# Nanobody variants against a Lachnospiraceae predicted transcriptional regulator

Target, a predicted transcriptional regulator from Lachnospiraceae (possibly a single domain): MEFGNRLRKLRNQNGLSQKEVAIAISVSVNAISQYETNKRFPEPDVLVRLCKYYKISADYLLGLTEQQRSPQTTGEVLENTLSREQHVILDELIKMLNKEENIDGKHKDI

Starting nanobody, numbered sequentially along the chain: QVQLQESGGGLVQAGGSLRLSCAASGSSSIILFMGWYRQAPGKQREFVAISVLRAAFYAGSVKGRFTISRDNAKNTVYLQMNSLEPEDTAVYYCNVWIGGEQYWGQGTQVTVSA

Co-folded model of the target and the binder:
Amino acid sequence: MEFGNRLRKLRNQNGLSQKEVAIAISVSVNAISQYETNKRFPEPDVLVRLCKYYKISADYLLGLTEQQRSPQTTGEVLENTLSREQHVILDELIKMLNKEENIDGKHKDI
Amino acid sequence: QVQLQESGGGLVQAGGSLRLSCAASGSSSIILFMGWYRQAPGKQREFVAISVLRAAFYAGSVKGRFTISRDNAKNTVYLQMNSLEPEDTAVYYCNVWIGGEQYWGQGTQVTVSA
């Protein structure tokens, strides 16, 4: 399934308009439309905001796994389905992009 | 300083093939997002393909005809373009993300004649 089609399906399953998602993740409605029609691929920070909004892993959003769930613990839950290489790199990218974001630390951890 | 060097564009007849290359230099950071966009005259720049490590994603219009690949040792991304059609005529741009920042190449012209 094309990435944009995965993104549209996810939005429809949650009963959301493109405008609602655009507001929630701070992009234009046109950007959502372009992602969903495969005219534009989301930037890494947009991918992270989508994962947080829908409470899904980056691996699921990118189609690297069929498990639709939010990680509850450090990435050990996801390791058995995907290559170790894919897990480490996607997690590291997300952590690098989110270092000022309040995930497990409730304060600024630098 | 990050620099992108694109090559491989040119003029080709419909049904032909071209292989684009983009080498990234000036970064010690891992480059996870490497991809290609294109812009035809009078149109907006549009997504063609992206490599996220070993995963590859394509625009619907090029799926099955184009293949993205990479050589991590050279920090180089490739776009193999087969079964080219006149509608593929555009300037093709390399795009990478390093440390949360986006970088673009200067573009390479691809022209597909009937």
């Amino acid at each position: 399934m094309e990435f944009g089609n995965r993104l549209r399906k996810l939005r429809n399953q949650n009963g959301l308009s493109q405008k609602e998602v655009a507001i929630a993740i701070s992009v234009s409605v046109n950007a959502i439309s372009q992602y969903e029609t495969n005219k534009r691929f989301p930037e890494p920070d947009v991918l992270v905001r989508l994962c947080k909004y829908y409470k899904i892993s980056a691996d699921y959003l990118l189609g690297l796994t069929e498990q639709q769930r939010s990680p509850q613990t450090t990435g050990e839950v996801l390791e058995n389905t995907l290559s170790r290489e894919q897990h480490v790199i996607l997690d590291e990218l997300i952590k690098m992009l989110n270092k000022e974001e309040n995930i497990d630390g409730k304060h600024k951890d630098i | 300083q990050v620099q992108l060097q694109e090559s491989g564009g040119g003029l080709v007849q419909a049904g032909g093939s071209l292989r684009l290359s983009c080498a990234a230099s000036g970064s010690s950071s891992i480059i996870l997002f490497m991809g290609w966009y294109r812009q035809a005259p009078g149109k907006q720049r549009e997504f063609v393909a992206i490599s996220v490590l070993r995963a590859a994603f394509y625009a619907g219009s090029v799926k099955g005809r184009f293949t993205i690949s990479r050589d991590n040792a050279k920090n180089t991304v490739y776009l193999q373009m087969n079964s080219l059609e006149p509608e593929d005529t555009a300037v093709y741009y390399c795009n990478v993300w390093i440390g949360g920042e986006q970088y673009w190449g200067q573009g390479t012209q691809v022209t597909v004649s009937a």

All structures and binding effects described here were computed, not measured in a laboratory.

## 1. F33R and Y58N

F33R and Y58N, placed in the starting design (the first template), were predicted to shift binding very unfavorably. In CDR1, F33 had packed against target P44 and L47, while Y58 in CDR2 had no steady contact. The variant could not be placed reliably. A charge on that nonpolar patch was a plausible cause, though the mutations were not separated.

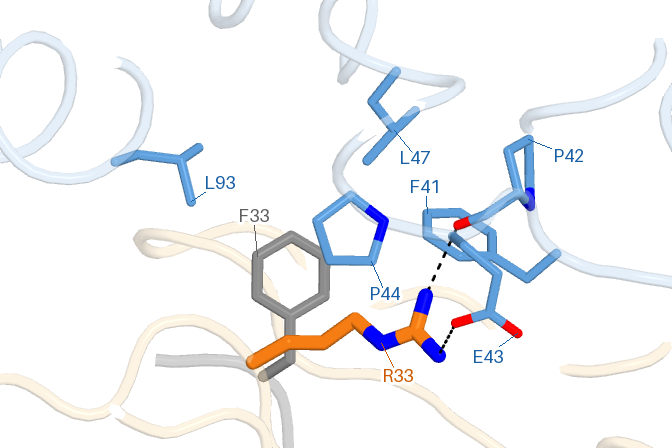
F33R near target P44 and L47, with the old side chain gray, the new one orange and target residues blue. Throughout, dashed lines are the polar contacts of just the one model drawn; the text counts only contacts that most of the models share.

## 2. A55T

The predicted effect of A55T was unfavorable for binding. In CDR2, A55 had grazed target L64, and threonine grazed both L62 and L64. The pose shifted, and binder L53 left target E85. A branched, partly polar side chain may have fitted poorly beside these leucines.

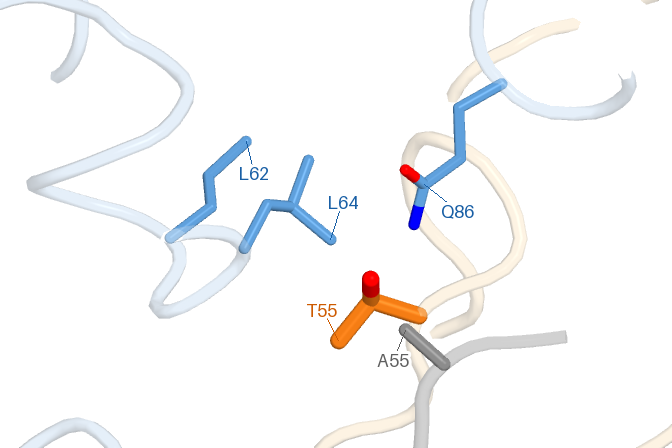
A55T near target L62 and L64.

## 3. L32E and F57M

There was reason to expect weaker binding from L32E with F57M. In CDR1, L32 had packed against target I89, whereas glutamate found no steady partner. In CDR2, methionine kept the phenylalanine's contacts with target F3, F41 and L62. Despite some gains elsewhere, trading nonpolar packing for a charge beside an acidic helix probably cost more.

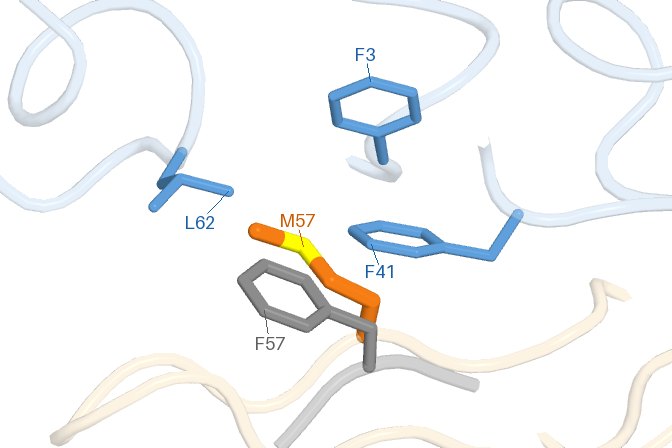
F57M near target F3, F41 and L62.

## 4. L32F and Y58S

L32F with Y58S brought essentially no predicted change from the template. Binder position 32 traded target I89 for E92, and S58 only brushed target E2. Binder F33 gained target M96 while binder L53 lost target E85, so gains and losses may have balanced.

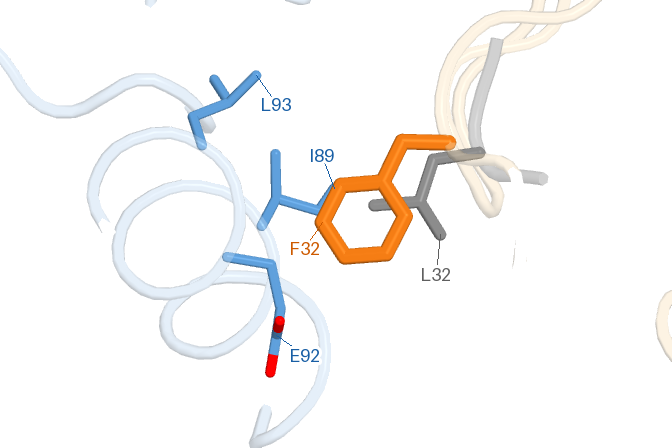
L32F near target I89, E92 and L93.

## 5. F33L and G100V

The variant with F33L and G100V was predicted to bind worse. Leucine at binder position 33 lay against target F41 instead of P44 and L47. In CDR3, G100 had lacked a steady contact, and valine merely grazed target K108. Other contacts were reshuffled, but leucine may have been an inadequate substitute for the flat ring.

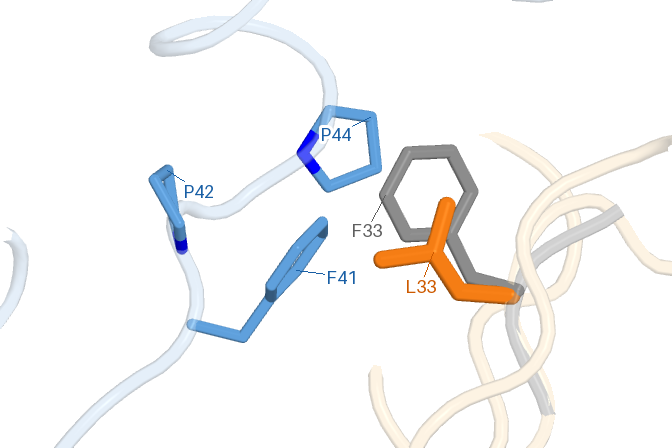
F33L near target F41, P42 and P44, with the old binder laid onto the new pose.

## 6. R54Y

R54Y, placed in the template, left predicted binding about where it was. This CDR2 position exchanged a salt bridge with target E85 for packing against L64, E85 and Q86. The ring's contacts apparently made up for the lost charge pair.

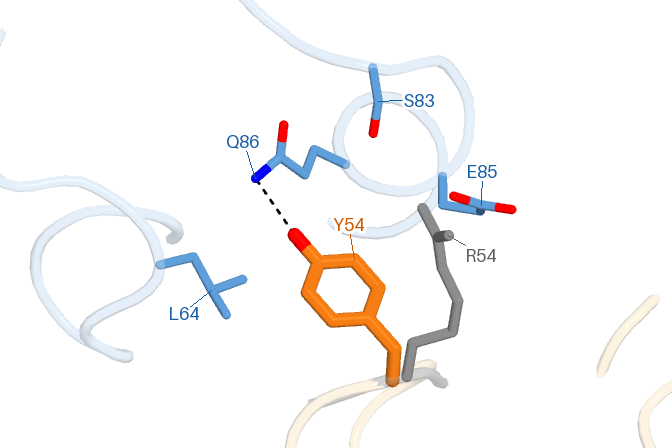
R54Y near target L64, E85 and Q86.

## 7. F33H

The predicted effect of F33H was unfavorable. The phenylalanine had rested on target P44 and L47, and with histidine no dependable pose emerged. This single mutation suggested that a smaller, more polar ring did not suit the patch.

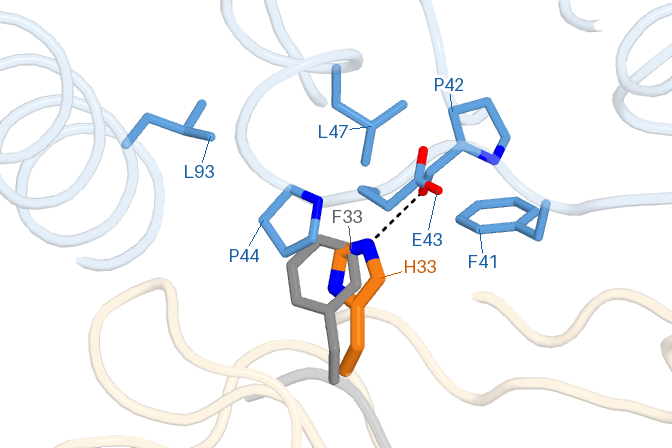
F33H near target F41, P44 and L47.

## 8. F33S and A56T

F33S with A56T was expected to weaken binding. Serine lost the packing on target P44 and L47, and CDR2 position 56 had no steady contact before or after. The pose shifted, moving binder L32 from target I89 to P44, perhaps into space that the ring had vacated.

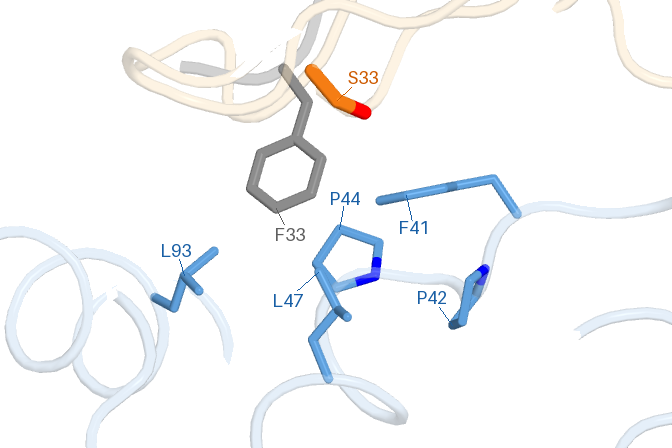
F33S near target P44 and L47.

## 9. I50L and L53I

I50L with L53I was a predicted regression from the template. Both CDR2 positions kept their partners, target F41 for position 50 and target E85 and I89 for position 53. The contacts did not explain the loss.

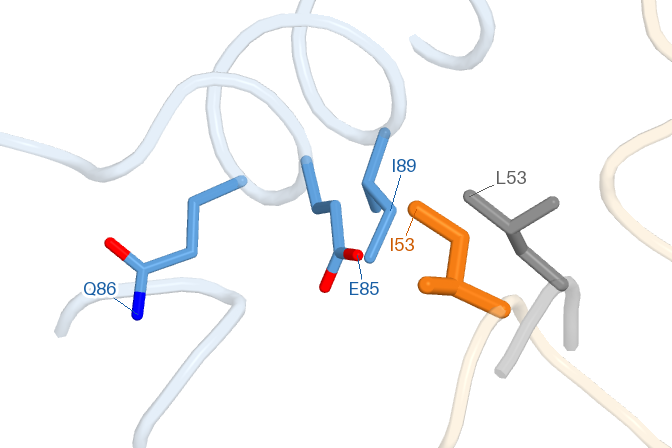
L53I near target E85, Q86 and I89.

## 10. F57N and G100R

The variant with F57N and G100R was predicted to bind better, and it became the template. Binder F57 had packed against target F3, F41 and L62; asparagine stayed on F41 and hydrogen-bonded to the L62 backbone. Where glycine had offered no steady contact, binder R100 formed a salt bridge with target D45, packed against target L97 and hydrogen-bonded to its backbone.

The pose also shifted. Binder V52 met target L62, and binder R54 reached target D59 and L64, while binder L32 left target I89 and binder L53 left target E85. Either mutation, or both, could have produced the gain.

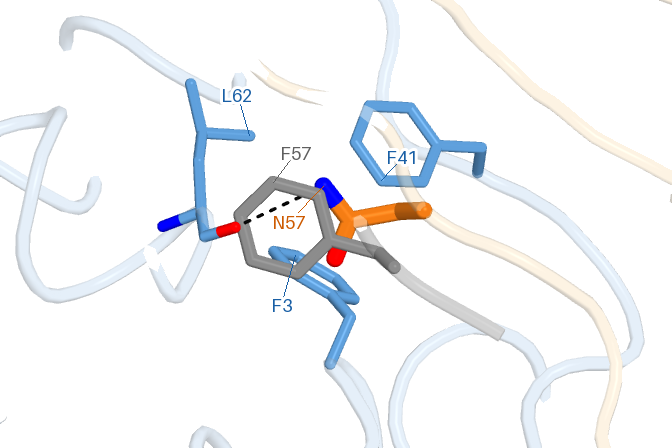
F57N near target F3, F41 and L62.

## 11. L53E

L53E, placed in the new template, shifted predicted binding favorably and was carried forward. Binder L53 had been packing against target I89 and E92. Glutamate kept the I89 contact but brought its charge close to E92. That would ordinarily be repulsive, so the contacts did not account for the gain.

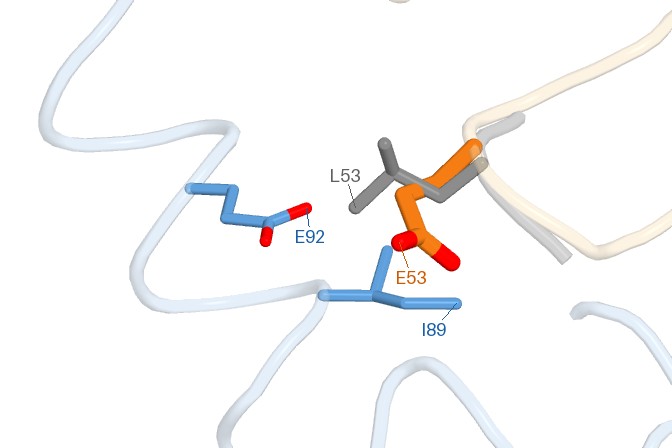
L53E near target I89 and E92.

## 12. L32N and F33K

The predicted effect of L32N with F33K was strongly unfavorable. In the template, binder L32 lay against target E92 and M96, and binder F33 against target F41, E43, P44, L47 and L93. The variant had no reliable pose. Polar and charged groups probably could not replace the nonpolar cover these two residues had provided.

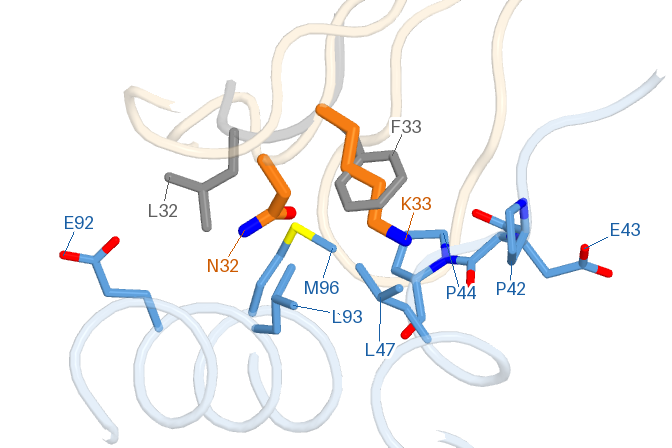
F33K and L32N near target P44, L47, E92 and M96, with the variant laid onto the earlier design's pose.

## 13. N57F and R100G

There was reason to expect much weaker binding from N57F with R100G, which restored both starting residues. Phenylalanine packed against target F3, F41 and L62 but could not make the asparagine's hydrogen bonds to target R6 and the L62 backbone. Glycine gave up the arginine's links to target D45 and L97, only brushing M96, K99 and E100. The pose shifted, and binder V52 and A55 lost their packing on target L62. The two reversions' effects could not be told apart here.

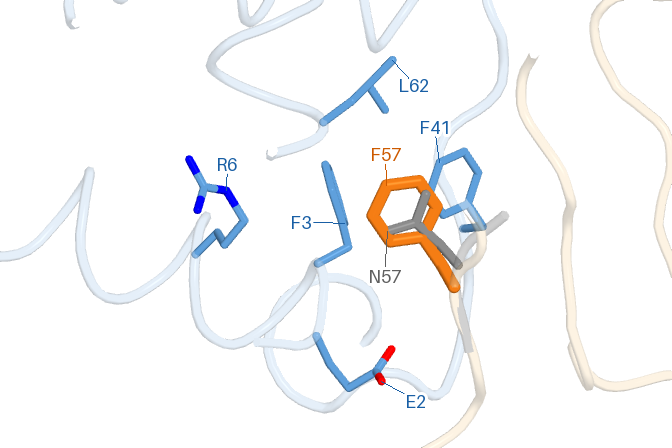
N57F near target F3, R6, F41 and L62.

## 14. F33Y and V52I

F33Y with V52I was a predicted improvement and became the next template. Tyrosine kept the packing on target E43 and P44, gave up F41, L47 and L93, and hydrogen-bonded to the P42 backbone. In CDR2, I52 touched target F41 and L62, as valine had. Binder R100 lost its salt bridge with target D45. The added hydrogen bond, a snugger fit from isoleucine, or both may have outweighed the losses.

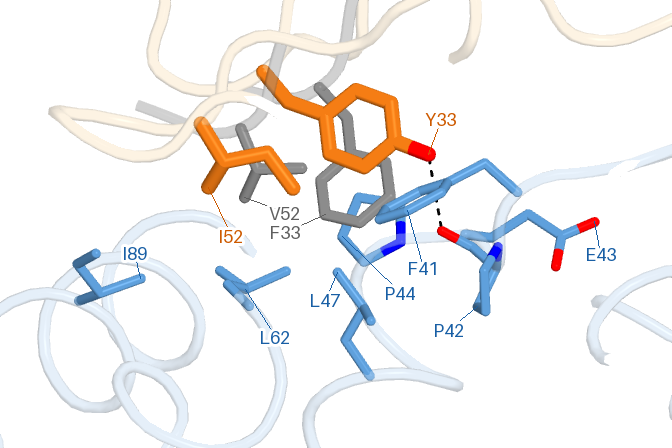
F33Y and V52I near target F41, P42, P44 and L62.

## 15. N57F

The N57F variant was predicted to bind far worse. Phenylalanine again packed against target F3, F41 and L62, at the cost of the hydrogen bond to the L62 backbone. Binder Y33 moved from target E43 to F41, and framework residues Y37 and F47 lost their hydrogen bonds to the backbone of target F41 and K39, respectively. This variant isolated position 57, and suggested that the compact asparagine both anchored CDR2 and let the framework settle against the target loop.

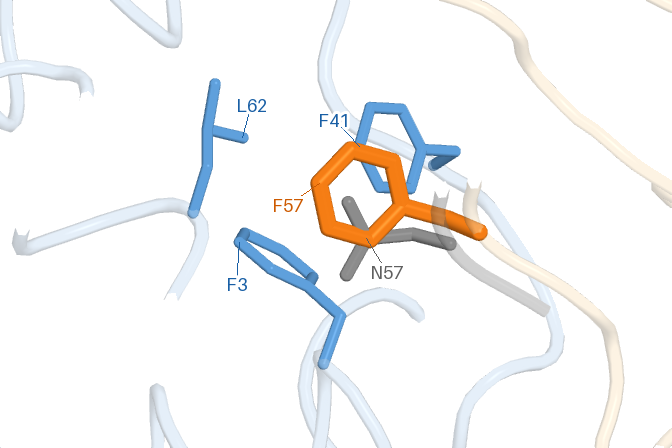
N57F near target F3, F41 and L62.

## 16. R100P and E101T

R100P with E101T left predicted binding roughly unchanged, and the template was kept. Binder R100 had packed against target L97, hydrogen-bonded to its backbone and formed a salt bridge with target E100. Proline simply packed against target E100, and binder position 101 had no steady contact either way. The arginine's polar contacts therefore seemed replaceable in this background.

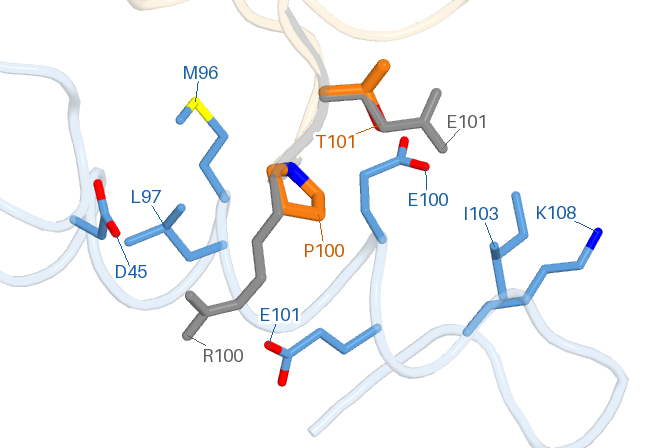
R100P and E101T near target L97 and E100.

## Final design and target preferences

The best design came from variant 14 and carried F33Y, V52I, L53E, F57N and G100R. It was predicted to bind far better than the starting design, with a confidently modelled interface.

Final sequence: QVQLQESGGGLVQAGGSLRLSCAASGSSSIILYMGWYRQAPGKQREFVAISIERAANYAGSVKGRFTISRDNAKNTVYLQMNSLEPEDTAVYYCNVWIGREQYWGQGTQVTVSA

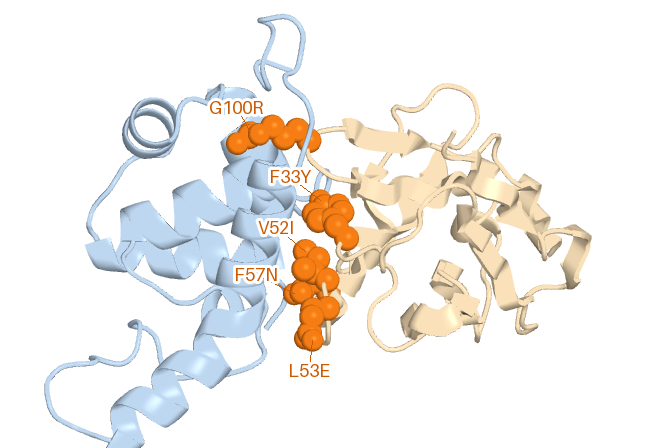
The final complex, with the target pale blue, the binder pale orange and side chains that differ from the start as orange spheres.

The predictions favored a binder that combined nonpolar packing with hydrogen bonds to the target's backbone. Target F41 was central, contacted by binder F47, I50, I52 and N57, while framework Y37 and F47 bonded to the backbone of the same loop. The clearest preference was asparagine over phenylalanine at binder position 57, where it bonded to the backbone of target L62. Position 33 favored a large, uncharged aromatic ring on target P44, alongside binder W97, and the best design used tyrosine to reach the target P42 backbone as well.

Around that core, the predictions favored a hydrophobic residue at binder position 32, against target E92, L93 and M96, and alanine at 55, beside target L62 and L64. Glutamate was preferred to leucine at 53, for unclear reasons. Positions 54 and 100 appeared more flexible: their arginines paired with target D59 and E100, but variants with tyrosine at 54 (in the starting design) or proline at 100 fared about as well as their templates.

The predictions argued against F57, T55, H33 and the L50 and I53 pair in the binder. Charged or smaller residues at 33 and polar ones at 32 also looked worth avoiding, although those were tested only alongside other mutations.